# Redesigning a nanobody against an alphaproteobacterial DNA-binding protein

The target was a DNA-binding protein from Alphaproteobacteria, possibly a single domain of it.

Target sequence: MCQIFAGQDPDRYESHTRRLRLNGQSTSIRLENSFWEIIDELAEKEGVSSPVFISTLHSEVLELRGEVPNFTSLLRCACLIHMDQSGAPSAKPVTAFGSERIHL

Starting nanobody: QVQLVESGGGLVQAGGSLRLSCAASGSIRFIFGWGWYRQAPGKQREVVATSIVFAPPSYADSVKGRFTISRDNDKNTVDLQMNNLKPEDTADYYCRALALTRSGTIKSYWGQGTQVTVSS

The predicted pose of the binder on its target:
């Protein structure tokens, strides 16, 4: 575990903040750079920009429930499901989220 | 190409119980959340109960303590246990799922509805 992280580019662990407009409101989202890379890949597969991908997911949750609880955790969940679909086995550590294992 | 199918609706006397079920089938990778909605004649569709990952369930005030939403992610199903039914609960009930498809699309899907009639 520790050697895996020590062998990575340190910039991949570090967080980056992106500002987005979600439900008409300027919102800052802070995620680790590895998750931003996955989000950008997801958006590219959908043929949309990353802001549009994120705002669409946000709007879908808002329409379903009337609020958007724990949105950053939802974004990380979407990223991990995507990595599992792509056959990336290191994407499945059950402890990386602090949440329950995702059924696929 | 995701389909949702509700079941368990019907006619029940006031004070009775029903259990609605919704099954999602098709090209599903994961379901982020479920909702039960209802529409009575001449009224707008309203949210009844929701279950979203990383959050406790939520309920409309009119059904709190009487209705319970539960999901089974292994079977891609969601249930709504409806107890102490009242004539005011008479409506068409619809399920909704926010799903990640196997093609990578994140999208909402709706069922066709199931009728619940509560007689006095």
């Amino acid at each position: 575990m520790c050697q895996i992280f020590a062998g990575q580019d340190p910039d991949r662990y570090e967080s980056h903040t992106r500002r987005l407009r979600l439900n008409g409101q300027s919102t800052s989202i802070r995620l680790e750079n590895s998750f931003w890379e996955i989000i950008d890949e997801l958006a590219e597969k959908e043929g949309v920009s990353s802001p549009v991908f994120i705002s669409t997911l946000h709007s879908e949750v808002l329409e379903l429930r009337g609020e958007v609880p724990n949105f950053t955790s939802l974004l990380r969940c979407a990223c991990l499901i995507h990595m599992d679909q792509s056959g990336a086995p290191s994407a499945k550590p059950v402890t990386a989220f602090g949440s329950e294992r995702i059924h696929l | 190409q995701v389909q949702l199918v509700e079941s368990g609706g019907g006619l029940v006397q006031a004070g009775g119980s029903l259990r609605l079920s919704c099954a999602a089938s098709g090209s599903i990778r994961f379901i982020f959340g479920w909702g039960w909605y209802r529409q009575a004649p001449g009224k707008q569709r309203e949210v009844v109960a929701t279950s979203i990952v990383f959050a406790p369930p939520s309920y409309a005030d009119s059904v709190k303590g009487r209705f319970t939403i539960s999901r089974d992610n292994d079977k891609n199903t969601v249930d709504l246990q409806m107890n102490n039914l009242k004539p005011e609960d008479t409506a068409d009930y619809y399920c909704r799922a926010l799903a990640l498809t196997r093609s990578g699309t994140i999208k909402s899907y709706w069922g066709q509805g199931t009728q619940v009639t509560v007689s006095s």

All structures and changes in binding described here were computational predictions, and none was checked by experiment.

## CDR2 and the target's helical face

The first variant carried T50L in CDR2 (residues are numbered sequentially along each chain, not by an antibody scheme). The binder's Thr50 lay against target Leu64 and Arg65 and hydrogen-bonded to the arginine. With T50L in place, predicted binding fell sharply. The variant could not be placed reliably on the target. Leucine is larger than threonine and has no hydroxyl, so crowding, the loss of the hydrogen bond, or both may have been responsible.

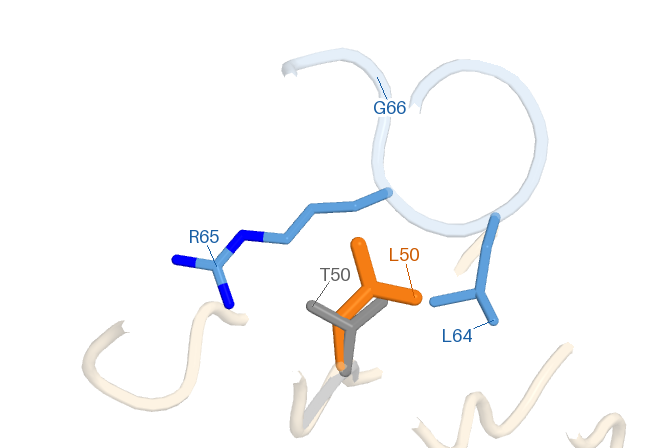
T50L near target Leu64 and Arg65, with the variant laid onto the earlier design's pose, the old side chain in gray, the new one in orange and target residues in blue. These views use one predicted model apiece and draw its polar contacts as dashes; a bond that most other predictions lack is treated as absent in the text.

F54Y added a hydroxyl to the binder's Phe54, which rested on target Ser73, Leu74 and Cys77 and made a backbone hydrogen bond to Asn70. The model indicated essentially unaltered binding, and the starting design remained the running best. Tyr54 kept all of these partners except Leu74. A backbone bond can survive a change of side chain, and the hydroxyl apparently found nothing useful to do.

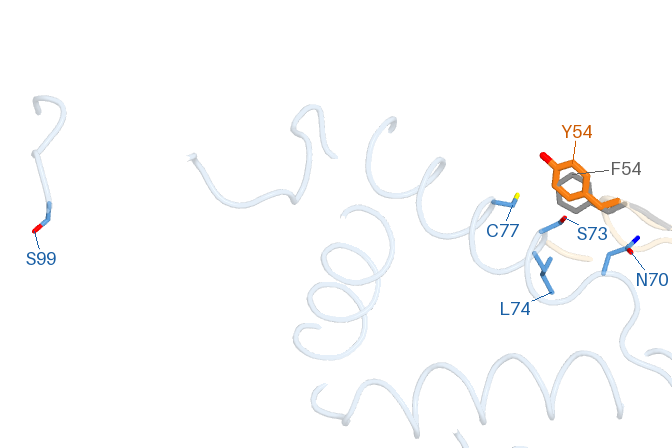
F54Y beside target Asn70, Ser73, Leu74 and Cys77.

The next variant paired V53I in CDR2 with G104A in CDR3. The binder's Val53 only grazed target Leu74, and Gly104 was similarly marginal at target Glu46. Were the binder to take on both, the expected result would be little change in binding, so neither was kept. Ile53 settled against target Leu74 and Cys77, Phe54 gained contact with Asn70, and Ala104 brushed Leu42, Lys45, Glu46 and His82. The added carbon evidently brought no net benefit.

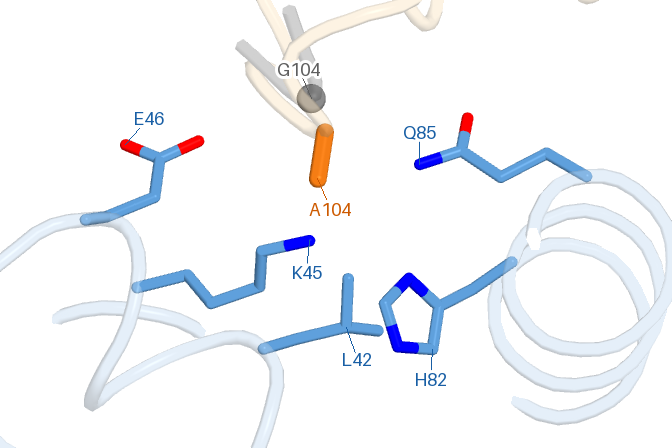
G104A among target Leu42, Lys45, Glu46, His82 and Gln85.

T105A shortened a CDR3 residue of the binder that had only slight contact with target Glu46. With it in place, computed binding rose, and this variant became the running best. The backbone of Ala105 hydrogen-bonded to Glu46, perhaps because removing a branched side chain let the loop approach differently. In CDR1, the binder's Arg29 gained a hydrogen bond to target His82, though it also came close to the like charge of Lys45.

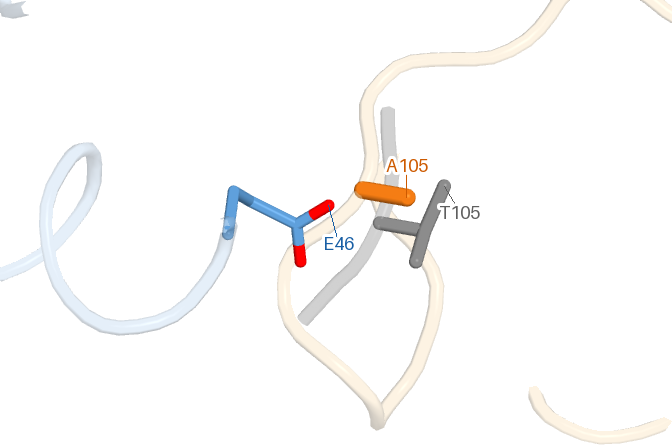
T105A next to target Glu46.

V53W put the largest side chain where the binder's Val53 skimmed target Leu74. The model pointed to impaired binding, and valine stayed. Trp53 did reach target Cys77, and the binder's Ile106 gained contact with Glu60, but Arg96 lost its salt bridge to that glutamate. The bulky ring may have shifted the binder enough to disturb another part of the interface.

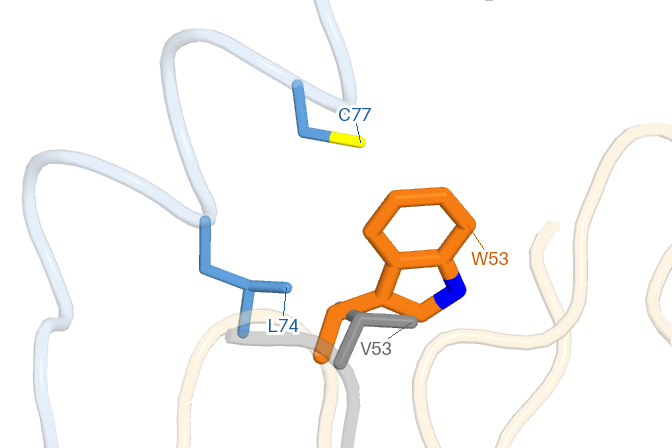
V53W with target Leu74 and Cys77.

## Around target Leu64

G35D introduced an acid at the binder's Gly35, at the end of CDR1, which made only glancing contact with target Leu64. Were the binder to adopt it, the predicted result would be a large loss of binding. No dependable binding arrangement emerged. A carboxylate is costly to bury beside a leucine, and there may also have been little room for a side chain.

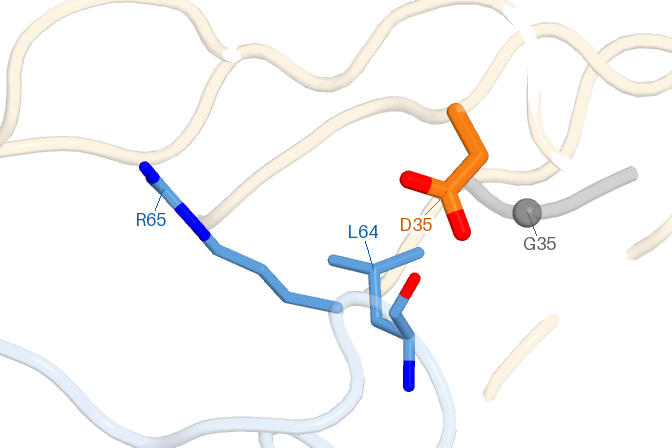
G35D near target Leu64 and Arg65.

G33N and A55Y were tested together. The binder's Gly33 lay at the fringe of target Leu64, while Ala55 sat against Pro69 in a target loop. With both in place, modelled binding dropped steeply. The complex was too uncertain for its contacts to be interpreted. Each replacement enlarged a very small residue, making crowding plausible, but the damage could not be assigned to either one.

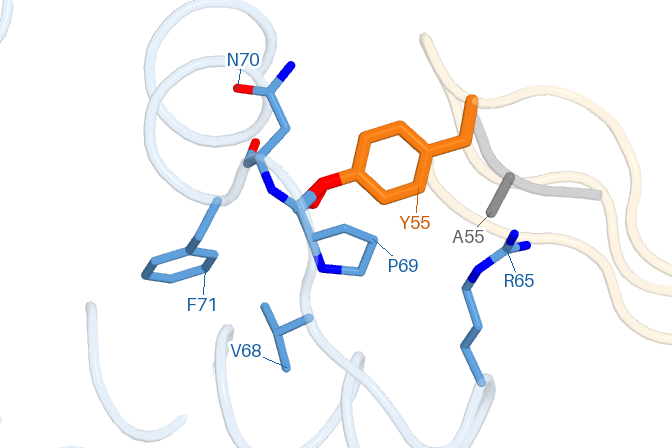
A55Y beside target Arg65, Val68, Pro69, Asn70 and Phe71.

T50W returned to the binder's Thr50, with its packing on target Leu64 and Arg65 and its hydrogen bond to the latter. The prediction was severely impaired binding, without a trustworthy pose. Tryptophan, like leucine, was bulkier than threonine and lacked its hydroxyl. Together the two variants suggested that this position suited a small polar residue.

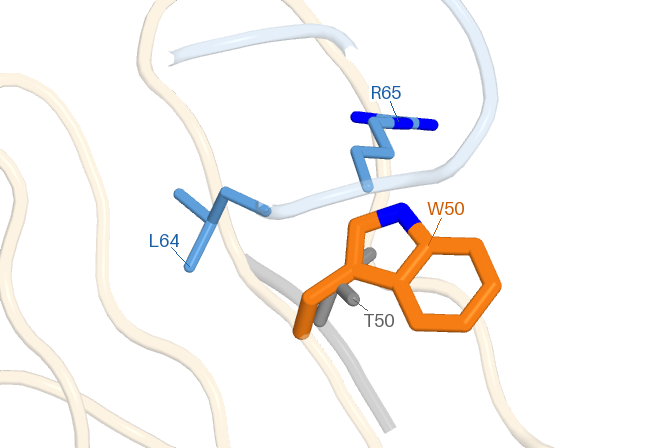
T50W near target Leu64 and Arg65.

## CDR3 and the helices beneath it

L98F and L100Y made two CDR3 leucines aromatic. The binder's Leu98 nestled against target Glu60 and Val61, whereas its Leu100 now touched Ile81 only lightly. Were the binder to take on this pair, a large loss of binding would be expected, and the running best was retained. The variant had no well-defined position on the target. Rigid rings may not have fitted where leucines did, although either replacement alone could have been the cause.

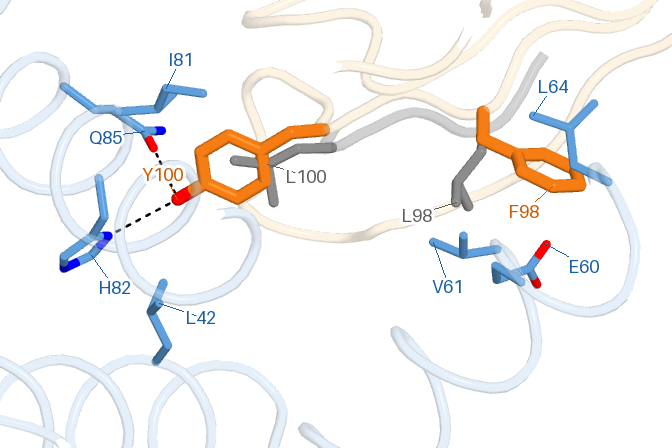
L98F and L100Y among target Leu42, Glu60, Val61, Leu64, Ile81, His82 and Gln85.

G104Y placed a ring at the binder's Gly104, which in the running best was just within reach of target Glu46 and Phe53. With this replacement, predicted binding rose, and Tyr104 joined Ala105 in the new running best. The tyrosine lay against target Leu42, Lys45, Glu46 and His82, probably covering a patch that alanine had been too short to fill. The binder's Arg29 moved away from the like-charged Lys45, which may also have helped. The gain came even though the hydrogen bonds from Arg29 to target His82 and from Ala105 to target Glu46 disappeared.

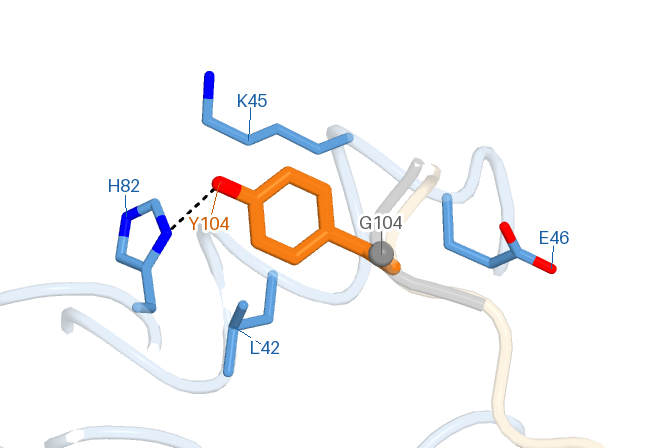
G104Y among target Leu42, Lys45, Glu46 and His82.

## CDR1 and CDR2 between target Val61 and Gln85

One variant combined F30I with P57Y. The binder's Phe30 covered target Cys77 and Ile81, and its Pro57 scarcely met Arg65. The model showed about the same binding, so the pair was set aside. Ile30 exchanged Cys77 for Ala78 while keeping Ile81, and the binder's Phe32 gained contact with Leu74. Tyr57 remained peripheral. The hydrophobic patch seemed to accept another nonpolar shape.

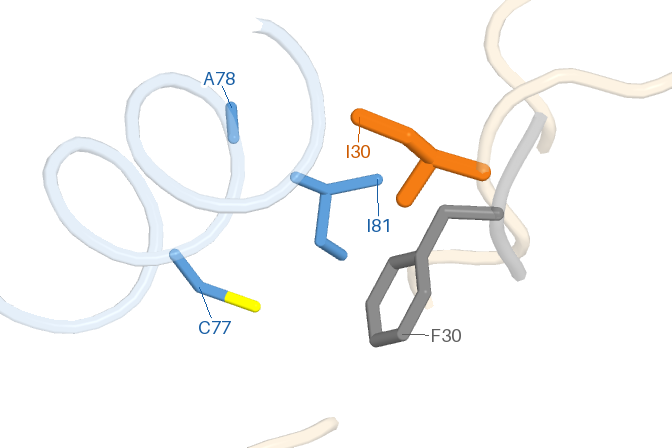
F30I against target Cys77, Ala78 and Ile81.

V53S made the binder's Val53, still at the margin of target Leu74, smaller and polar. Were the binder to carry it, the computed result would be no real change in binding, and it was not adopted. Ser53 was just as marginal, and the neighboring Ile52 lost contact with target Leu64. Position 53 appeared to contribute little, tolerating modest side chains though not tryptophan.

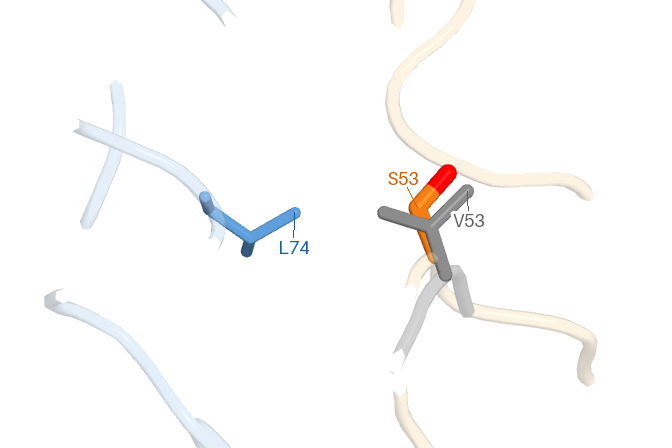
V53S beside target Leu74.

I52L moved a branch in the binder's Ile52, which was packed among target Leu64, Arg65, Pro69 and Leu74. With I52L in place, predicted binding stayed about level, and isoleucine was retained. Leu52 kept Arg65 and Pro69 and reached Val61 instead of the two leucines. The binder's Thr50 drew away from Leu64, as did Ser58 from Arg65. An equally large hydrophobic side chain apparently served about as well.

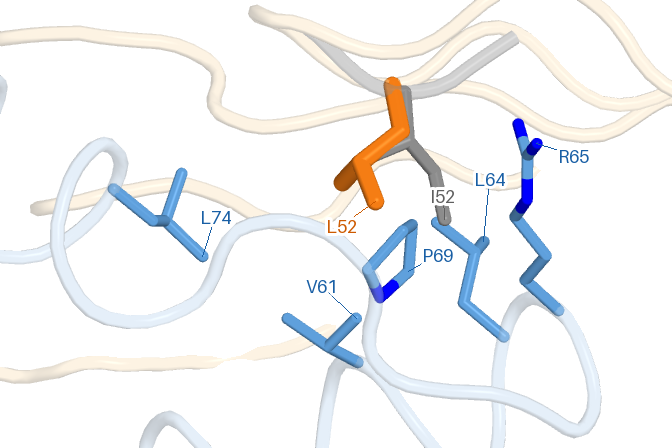
I52L among target Val61, Leu64, Arg65, Pro69 and Leu74.

F30L changed only the binder's Phe30, the ring lying over target Cys77 and Ile81. The model again gave essentially unaltered binding, leaving the running best as it was. Leu30 held only Ile81, while the binder's Phe32 picked up Leu74, possibly in compensation. The ring at position 30 therefore seemed dispensable.

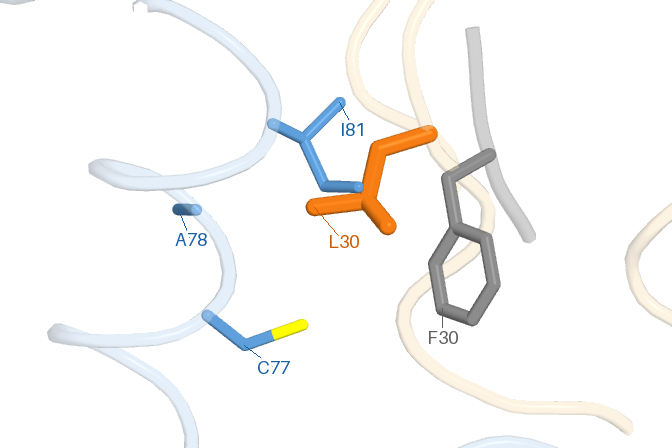
F30L near target Cys77, Ala78 and Ile81.

F54Y was then tried in the binder containing Tyr104 and Ala105. Here Phe54 contacted target Ser73 and Cys77 and still made its backbone bond to Asn70. Were this binder to take on F54Y, the expected result would be little or no change in binding, so phenylalanine stayed. Tyr54 reproduced the same contacts, consistent with the shared ring and backbone doing the work.

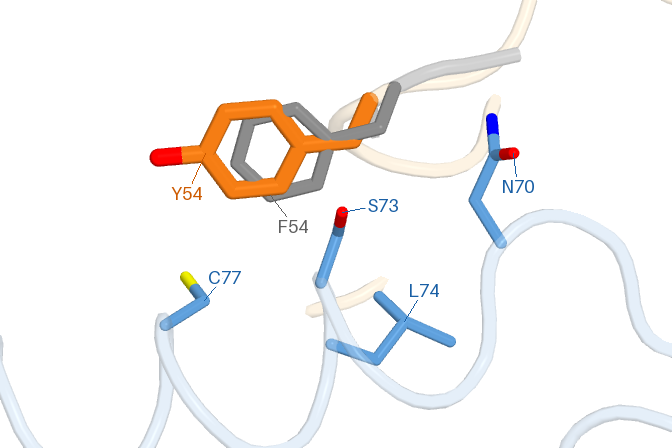
F54Y with target Asn70, Ser73, Leu74 and Cys77.

I52T put a shorter, polar residue in place of the binder's Ile52, amid target Leu64, Arg65, Pro69 and Leu74. With it in place, modelled binding fell, and the variant was dropped. Thr52 hydrogen-bonded to Arg65 but gave up isoleucine's packing. The binder's Thr50 lost its own bond to Arg65 and its contact with Leu64, and Ser58 left Arg65, although Phe32 gained Leu74. Since leucine had been tolerated, the loss of hydrophobic bulk was the likely cause.

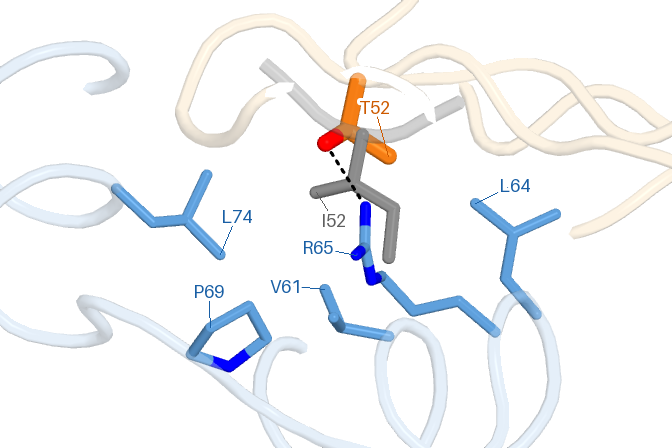
I52T among target Val61, Leu64, Arg65, Pro69 and Leu74.

R29L and A55S came as a pair. The binder's Arg29 now leaned on target Gln85 and formed a backbone hydrogen bond to it, while Ala55 rested on Pro69. The model indicated improved binding, and both replacements entered the running best. Leu29 lay against target Ile81 and Gln85, without the backbone bond, and Ser55 kept Pro69 while hydrogen-bonding to Asn70. The binder's Phe54 regained Leu74 and its Leu100 regained Ile81, whereas Thr50 lost Leu64. Either the nonpolar cover on Ile81 or the new hydrogen bond could have helped, but neither replacement was tested alone.

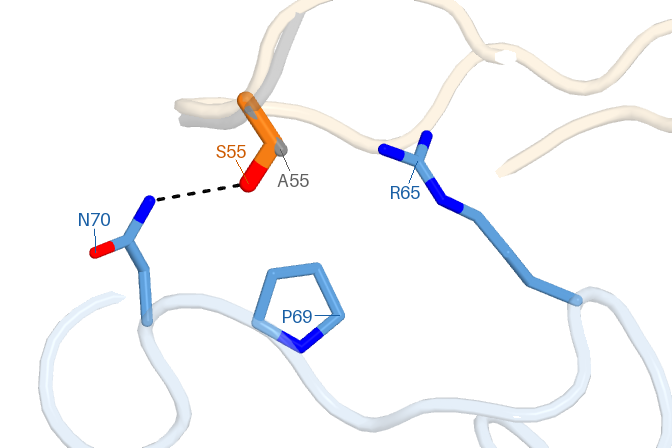
A55S beside target Arg65, Pro69 and Asn70, with the old binder laid onto the new pose.

## The assembled interface

The best design overall carried R29L, A55S, G104Y and T105A. It was predicted to bind far better than the start, with a confidently modelled interface.

Final nanobody: QVQLVESGGGLVQAGGSLRLSCAASGSILFIFGWGWYRQAPGKQREVVATSIVFSPPSYADSVKGRFTISRDNDKNTVDLQMNNLKPEDTADYYCRALALTRSYAIKSYWGQGTQVTVSS

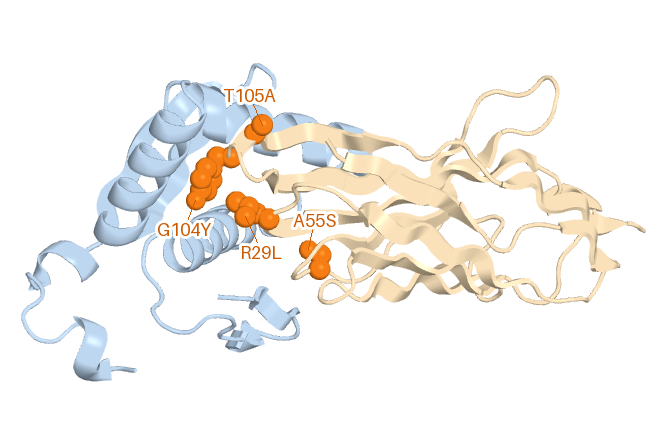
The whole final complex, with the target in pale blue, the binder in pale orange and the side chains that differ from the start as orange spheres.

## What this target wants from a binder

The predictions favored nonpolar cover for the target's helices. Binder Leu29, Phe30 and Leu100 gathered on target Ile81, Phe32 lay on Leu57 and Ala78, Leu98 on Glu60 and Val61, and Ile106 on Phe53 and its neighbors. Binder position 52 needed a hydrophobe the size of isoleucine or leucine, while positions 30 and 54 accepted similar substitutes. In CDR3, the favored combination was alanine at 105 and tyrosine at 104, whose ring finally packed against target Leu42, Lys45 and His82 and hydrogen-bonded to the histidine.

Polar contacts framed this packing. Binder Thr50 and the Pro56 backbone bonded to target Arg65, Ser55 and the Phe54 backbone to Asn70, and Tyr37 to the Leu64 backbone, while Arg96 paired with Glu63. In the final model, binder Phe54 also reached target Phe97 and Glu100, and binder Arg71 formed a salt bridge with that glutamate.

The predictions argued against bulky replacements for binder Thr50, aspartate at 35, threonine at 52 and tryptophan at 53, as well as the pairs G33N with A55Y and L98F with L100Y. They favored keeping the residues around target Leu64 and Arg65 close to their original size and adding bulk at position 104, where the target appeared to have room for it.